# Substitutions in a minibinder against a NifU C-terminal domain protein

The target was the NIF system FeS cluster assembly NifU C-terminal domain-containing protein from Eubacteriales.

Target sequence: MLDRIEEVLEDKVRPNLALHGGNIRSLDCKDGVYRFQLTGQCAGCPSAMLTTENLIRSALLESIPELKDVVLVGGVSQELLDQAKAILRGERPCGSE

Starting binder sequence: SEPEEIYKKLKKFAKLMERKMKKMAKYGYSDFKIETVLYLFRLPVRLYEKGERNPEIMKKNYELLQELKAEMLEVVKEKQ

Backbone model:
Amino acid sequence: MLDRIEEVLEDKVRPNLALHGGNIRSLDCKDGVYRFQLTGQCAGCPSAMLTTENLIRSALLESIPELKDVVLVGGVSQELLDQAKAILRGERPCGSE
Amino acid sequence: SEPEEIYKKLKKFAKLMERKMKKMAKYGYSDFKIETVLYLFRLPVRLYEKGERNPEIMKKNYELLQELKAEMLEVVKEKQ
Repeated sequence: MLDRIEEVLEDKVRPNLALHGGNIRSLDCKDGVYRFQLTGQCAGCPSAMLTTENLIRSALLESIPELKDVVLVGGVSQELLDQAKAILRGERPCGSE
Repeated sequence: SEPEEIYKKLKKFAKLMERKMKKMAKYGYSDFKIETVLYLFRLPVRLYEKGERNPEIMKKNYELLQELKAEMLEVVKEKQ
């Protein structure tokens, strides 16, 4: 399962992520649930989390019918909090300077 | 159990923050910005639903999101 997941990520997800200095670390796939982390510059950006999780979910669930769900592992970090505060203040978040 | 009680608090909190954040549209916030911030407010609920049961992790996430709520309320006060 994980080999098929990595193949789809390499084809459909990682090229776009690399443009923004980000990557994905696969953790496991148990009981049809794929778990991953974002790494690099995307890891502290709430808009990147939202859009990347949606992209990964769509790409994997379309390509691997046996997969039930995907989970971006990680909680609220200080970096995510700071970037969300910037959004609330009308400042340019993550990578938009 | 303790994780279930924290989860109930997290759900109530996420619903409250959804209502407050949707009002930010009247201050010119785009739907994308609103949904991006809501993604964080909902994140601990989603993690519990995906299997997170460590109460210390759940409490820490909640505490950090209280800071985000405080910032949102300050921004609203400044715009009134």

All structures and binding outcomes here were predicted by computation, and none was measured.

## 1. F32Y and Y39L

Both substitutions lay in the binder's second helix. F32 rested against the target's S47 and T51, while Y39 contacted its M49 and L50 and hydrogen-bonded to its E53. F32Y with Y39L gave a worse predicted binder, so the starting design remained the current lead.

Y32 only grazed the target's S47, and L39 kept only its L50. Leucine cannot make tyrosine's hydrogen bond, but either substitution could have caused the decline.

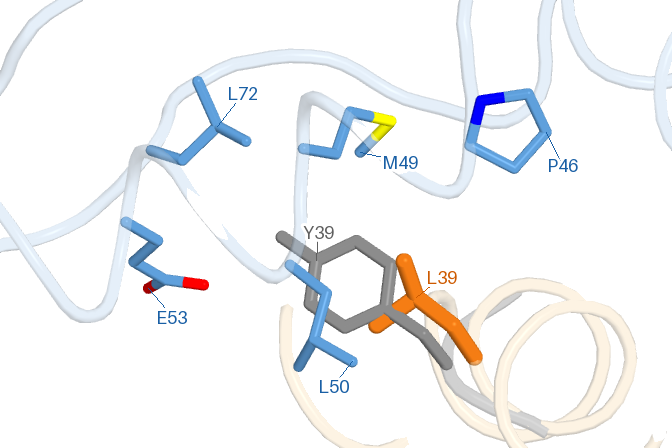
Y39L near the target's M49, L50 and E53, with the old side chain gray, the new one orange and target residues blue. In every panel, a dashed line is a polar contact in that particular model; the text follows the consensus of the predictions, so the two can differ.

## 2. Y39R

Y39, the tyrosine hydrogen-bonded to the target's E53, was next changed alone. In the Y39R variant, predicted recognition of the target was far poorer.

R39 still touched the target's L50 but lost M49 and E53, and neighboring binder residues also lost contacts. Its positive charge lay near the target's R57, so repulsion probably compounded the loss of the ring and its hydrogen bond.

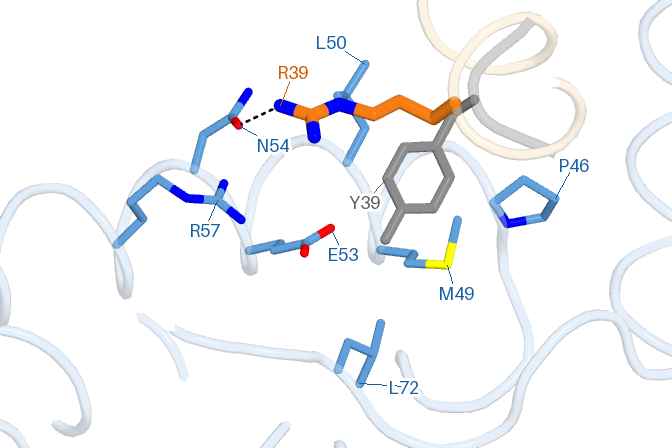
Y39R with the target's M49, L50, E53 and R57.

## 3. N61V and M72D

In the binder's third helix, N61 hydrogen-bonded to the backbone of the target's V76, and M72 lay against the target's L88. Modelled binding under N61V and M72D was severely impaired.

The binder could not be placed reliably, leaving no new contacts to interpret. Removing a hydrogen bond and putting a charge beside a leucine were both plausible costs.

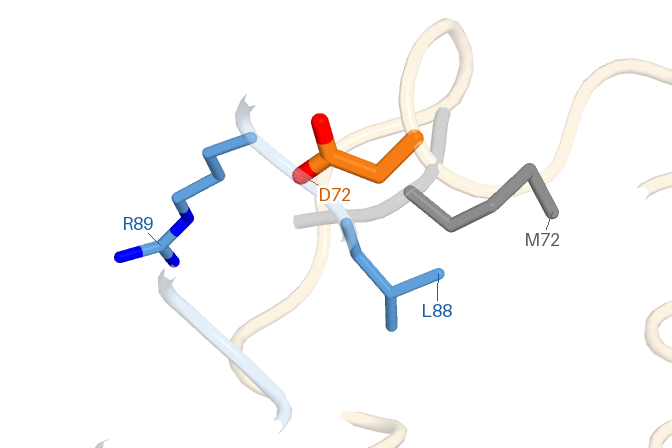
M72D with the target's L88 and R89.

## 4. Y29R and L65V

The binder's loop residue Y29 leaned on the target's L88 and hydrogen-bonded to its backbone, while L65, in the third helix, met the target's V76. In the computational screen, Y29R with L65V was predicted to weaken binding greatly.

R29 found no stable partner, and V65 scarcely reached the target's V76. The binder's M21 and F32 also lost their contacts, suggesting that the end of the interface around Y29 had loosened, although neither substitution was tested alone.

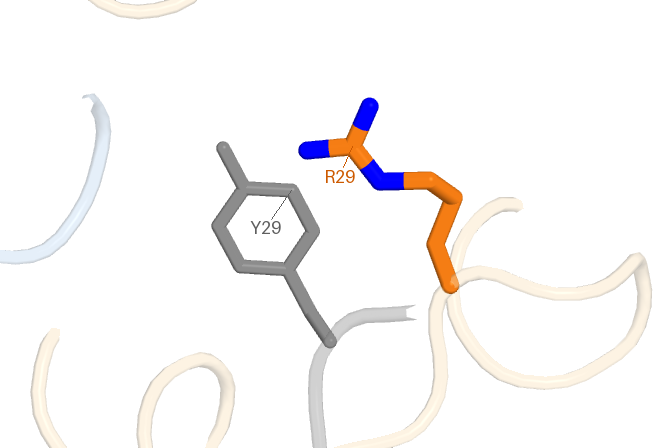
Y29R, with the old binder laid onto the new pose and no target residue close enough to be drawn.

## 5. M72V

The binder's M72, which lay against the target's L88, was shortened to valine. With M72V, the binder was expected to bind better, and this variant became the current lead.

V72 kept that contact. Elsewhere, the binder's L64 reached the target's S77 and Q78, and its E74 formed a salt bridge with the target's R89, while a few other contacts lapsed. A compact side chain may have let the third helix settle more favorably.

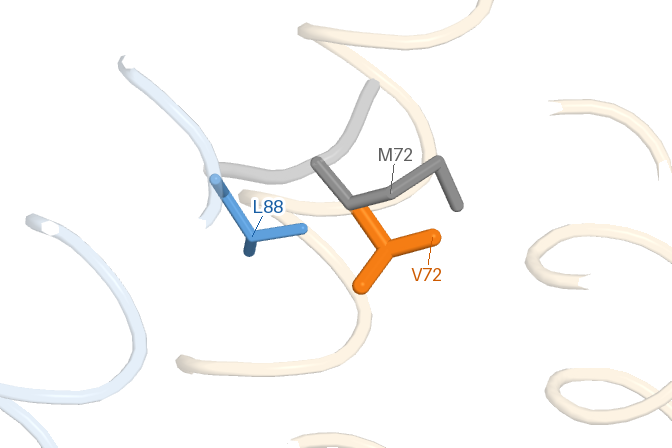
M72V beside the target's L88.

## 6. L47A and V72M

L47, in the binder's second helix, only brushed the target's V71, L72, V73 and G75, and the binder's V72 touched the target's L88. L47A with V72M made a worse binder by prediction.

A47 had no lasting contact. M72 still met the target's L88, but the binder's L64 lost the target's S77 and Q78. Undoing the previous gain could have explained the result, leaving alanine's effect uncertain.

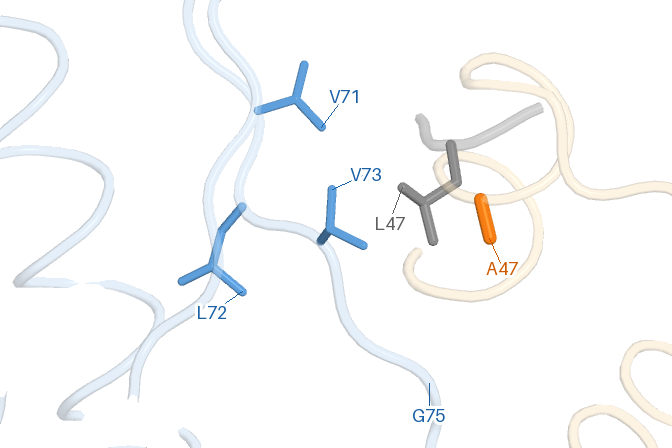
L47A with the target's V71, L72, V73 and G75.

## 7. L64S and V72F

In the binder's third helix, L64 spanned the target's V76, S77, Q78 and L81, while V72 met its L88. In the L64S and V72F variant, computed recognition of the target was poorer.

S64 retained only the target's V76, and F72 reached nothing beyond its L88. Serine probably covered the nonpolar patch poorly, though the bulky ring could also have shifted the helix.

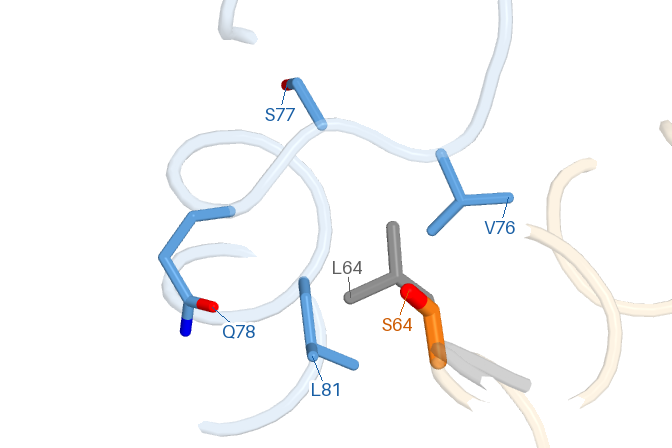
L64S with the target's V76, S77, Q78 and L81.

## 8. L68T

L68, one turn beyond L64 on the binder, sat against the target's L81 and A84. Predicted binding under L68T was impaired.

T68 lost both partners and touched the target's K85 instead, while the binder's E67 and E71 also lost some packing. Threonine was probably too short and polar to fill the space that leucine had occupied.

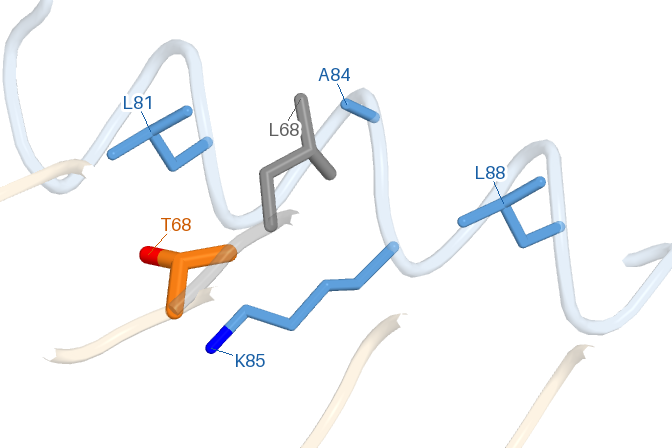
L68T with the target's L81, A84, K85 and L88.

## 9. P3A and T36S

P3, in the binder's first helix, had no regular contact with the target, whereas T36, in the second, contacted the target's P46 and S47. Together, P3A and T36S were predicted to weaken binding sharply.

A3 likewise stayed clear of the target, and S36 kept only its S47. Losing threonine's methyl group may have mattered, but the contacts offered little explanation for so large a drop.

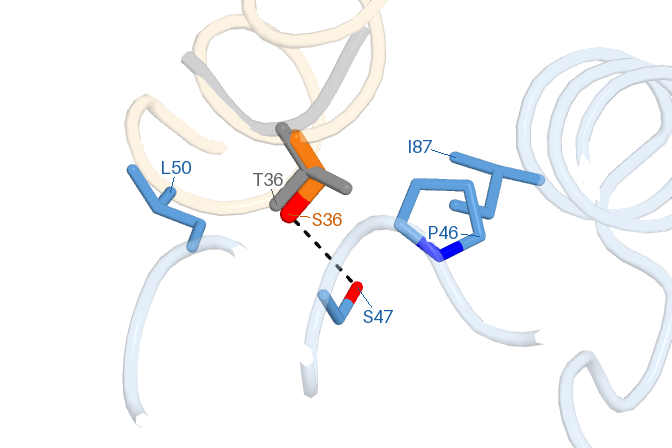
T36S with the target's P46, S47, L50 and I87.

## 10. L40F and L43F

In the binder's second helix, L40 fitted against the target's P46 and L80, and L43 against its G75. With L40F and L43F, the binder was expected to bind far worse.

F40 added the target's A84, and F43 added its L72 and G74. Touching more residues thus did not mean a better fit. One or both rings may have crowded the center of the interface.

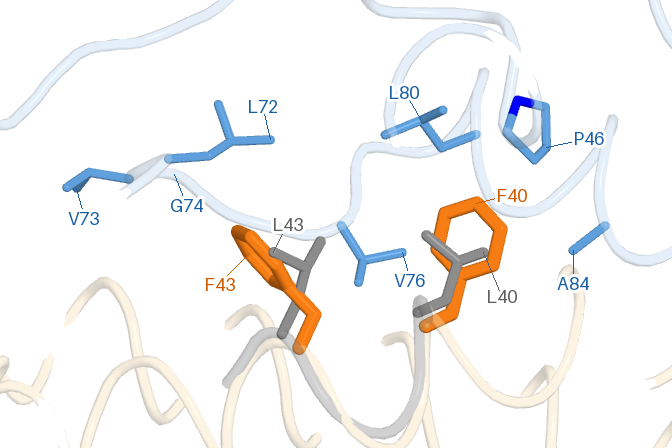
L40F and L43F with the target's P46, L72, G74, L80 and A84.

## 11. T36S

The binder's T36, which contacted the target's P46 and S47, was now changed alone. T36S yielded a worse predicted binder.

S36 hydrogen-bonded to the target's S47 but again lost its P46, suggesting that the methyl group's packing was worth more than the new bond. The decline was smaller than with P3A included, a difference the contacts did not explain.

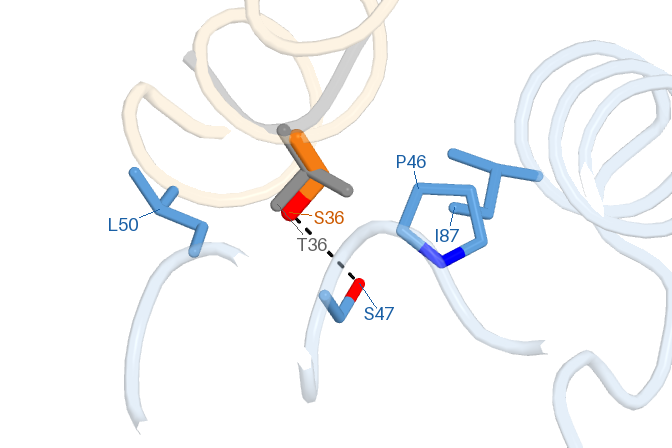
T36S beside the target's P46 and S47.

## 12. K33E

K33, in the binder's second helix, lay along the target's I87. In the K33E variant, modelled recognition of the target was poorer.

E33 still touched the target's I87. Some distant contacts appeared and others disappeared, including the salt bridge from the binder's E74 to the target's R89, but nothing local accounted for the result.

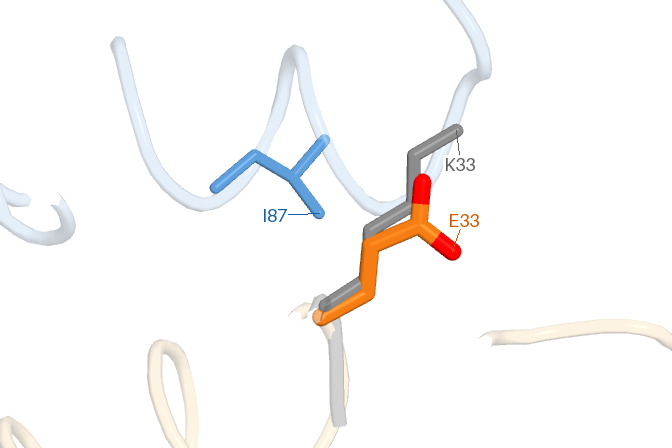
K33E beside the target's I87.

## 13. L47N and L64I

The binder's L47 skimmed the target's strand at V71 and L72 and the loop after it, while L64 covered the target's V76, S77, Q78 and L81. Predicted binding under L47N and L64I was improved, and both were carried into the current lead.

N47 hydrogen-bonded to the backbone of the target's L72, and I64 kept the target's nonpolar V76 and L81. An amide probably suited the exposed backbone better than a loosely fitting leucine, though this variant did not separate the two effects.

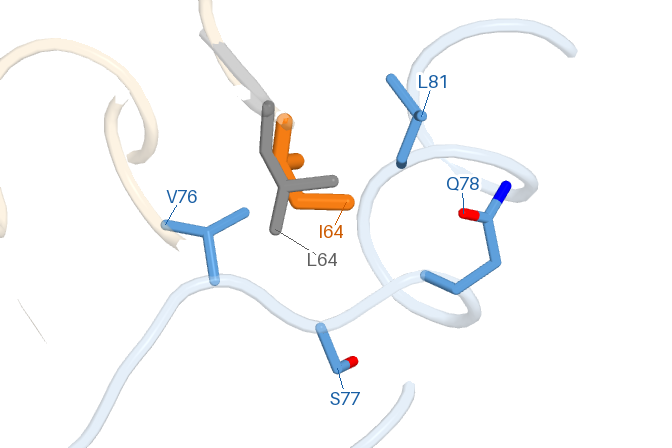
L64I with the target's V76, S77, Q78 and L81.

## 14. K33E and K50S

The binder's K33 touched the target's I87. K50, further along the same helix, contacted the target's V71 and formed a salt bridge with its D69, but also lay near its positive R57. K33E with K50S was predicted to strengthen binding, and the current lead took on both.

E33 kept the target's I87, while S50 sat against its R35 and V71. Relief of repulsion from the target's R57 may have outweighed the lost salt bridge. K33E alone had been unfavorable, which pointed toward K50S, but that test had used an earlier lead.

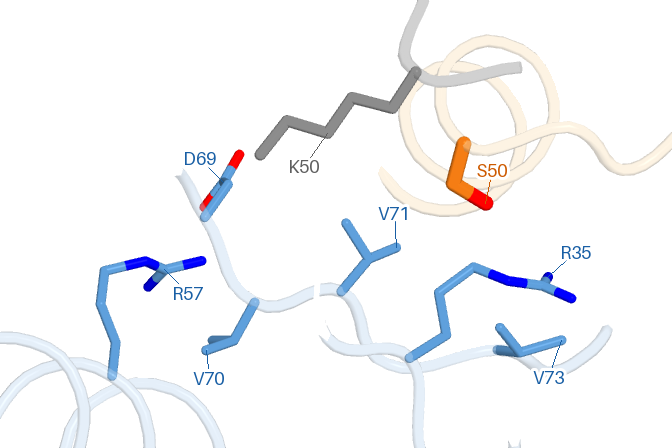
K50S with the target's R35, R57, D69 and V71.

## 15. E52Q and L65R

The binder's loop residue E52 formed a salt bridge with the target's R35 and touched its V73, while L65 met its V76. With E52Q and L65R, the binder was expected to bind much worse.

Q52 barely reached either partner, and R65 made no persistent contact. The loss of a charge pair, of nonpolar packing, or of both was the likely cause.

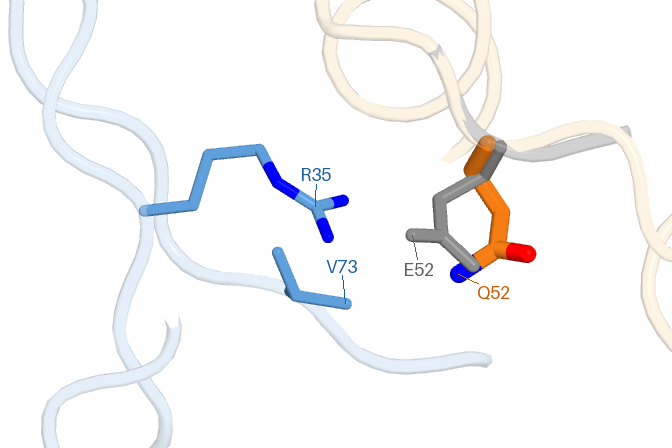
E52Q with the target's R35 and V73.

## 16. P44V and V72Y

P44, in the binder's second helix, rested on the target's V76, and V72 on the target's L88. P44V with V72Y produced a far worse predicted binder.

V44 hardly touched the target's V76, while Y72 kept its L88. The binder's R46 lost its bonds to the target's D69 and V70, and N47 lost its bond to the target's L72. Replacing proline may have reshaped the helix carrying both residues, although tyrosine's bulk could also have contributed.

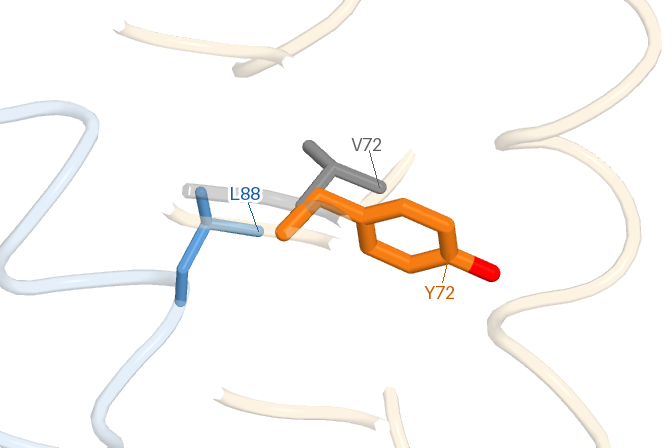
V72Y beside the target's L88.

## 17. E52D and E71Q

The binder's E52 paired with the target's R35. E71, in the third helix, lay against the target's K85 and L88 and formed a salt bridge with its R89. In the E52D and E71Q variant, predicted recognition of the target was essentially intact, and the current lead was kept.

D52 preserved the salt bridge, while Q71 kept its packing and hydrogen-bonded to the target's R89. Both seemed to do much the same job as the glutamates they replaced.

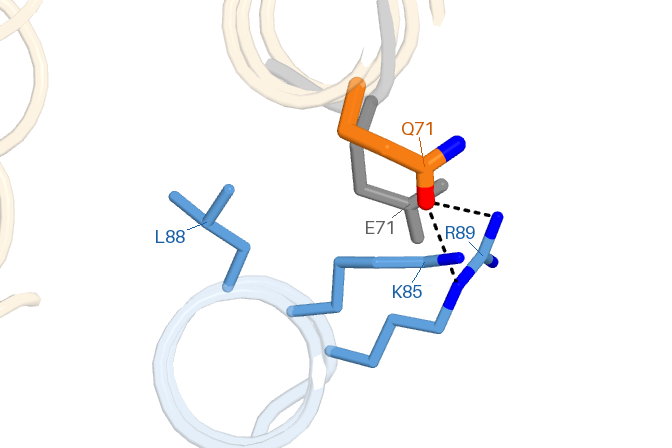
E71Q with the target's K85, L88 and R89.

## 18. N47L

In the current lead, N47 hydrogen-bonded to the backbone of the target's L72 and G74 and touched its V73. Computed binding under N47L was impaired.

L47 kept only the target's V73, and the salt bridge from the binder's E52 to the target's R35 also disappeared. This single reversal supported a contribution from asparagine itself, probably through its backbone hydrogen bonds.

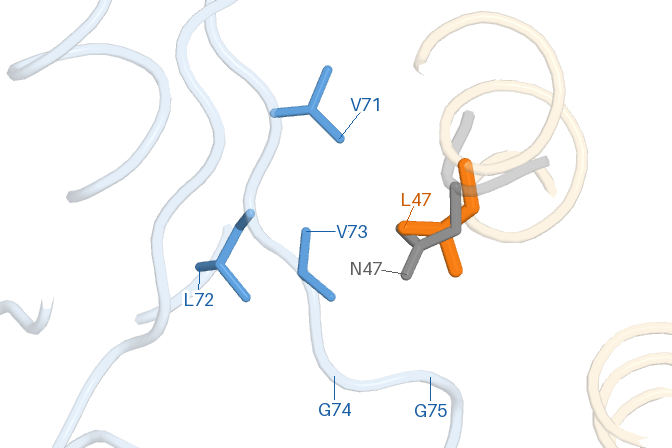
N47L with the target's V71, L72, V73, G74 and G75.

## What the target wants from a binder

The best design was variant 14, carrying K33E, L47N, K50S, L64I and M72V. It was predicted to bind far better than the starting design, with a confidently modelled interface.

Final binder sequence: SEPEEIYKKLKKFAKLMERKMKKMAKYGYSDFEIETVLYLFRLPVRNYESGERNPEIMKKNYEILQELKAEVLEVVKEKQ

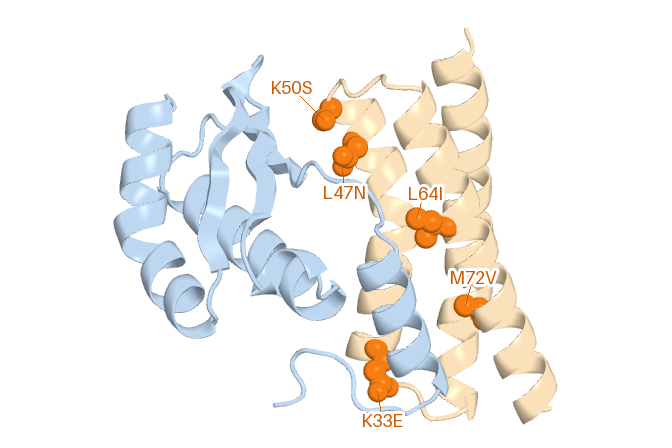
The final complex, with the target pale blue, the binder pale orange and the side chains that differ from the start as orange spheres.

The predictions favored closely fitting side chains along the binder's second and third helices. Single substitutions supported T36 against the target's P46, Y39 at its M49, L50 and E53, L68 against its L81 and A84, and compact V72 against its L88. Paired substitutions suggested, less firmly, keeping the binder's Y29, F32, L40, L43, P44 and L65, with leucine or isoleucine at position 64.

Among polar contacts, the predictions favored asparagine at binder position 47 for the target's backbone and, more tentatively, N61, a small neutral residue at 50 and an acid at 52 facing the target's R35. Glutamine appeared tolerable at binder position 71. They disfavored added positive charge near the target's R57, shorter side chains at binder positions 36 and 68, and aromatic rings at 40 and 43 together.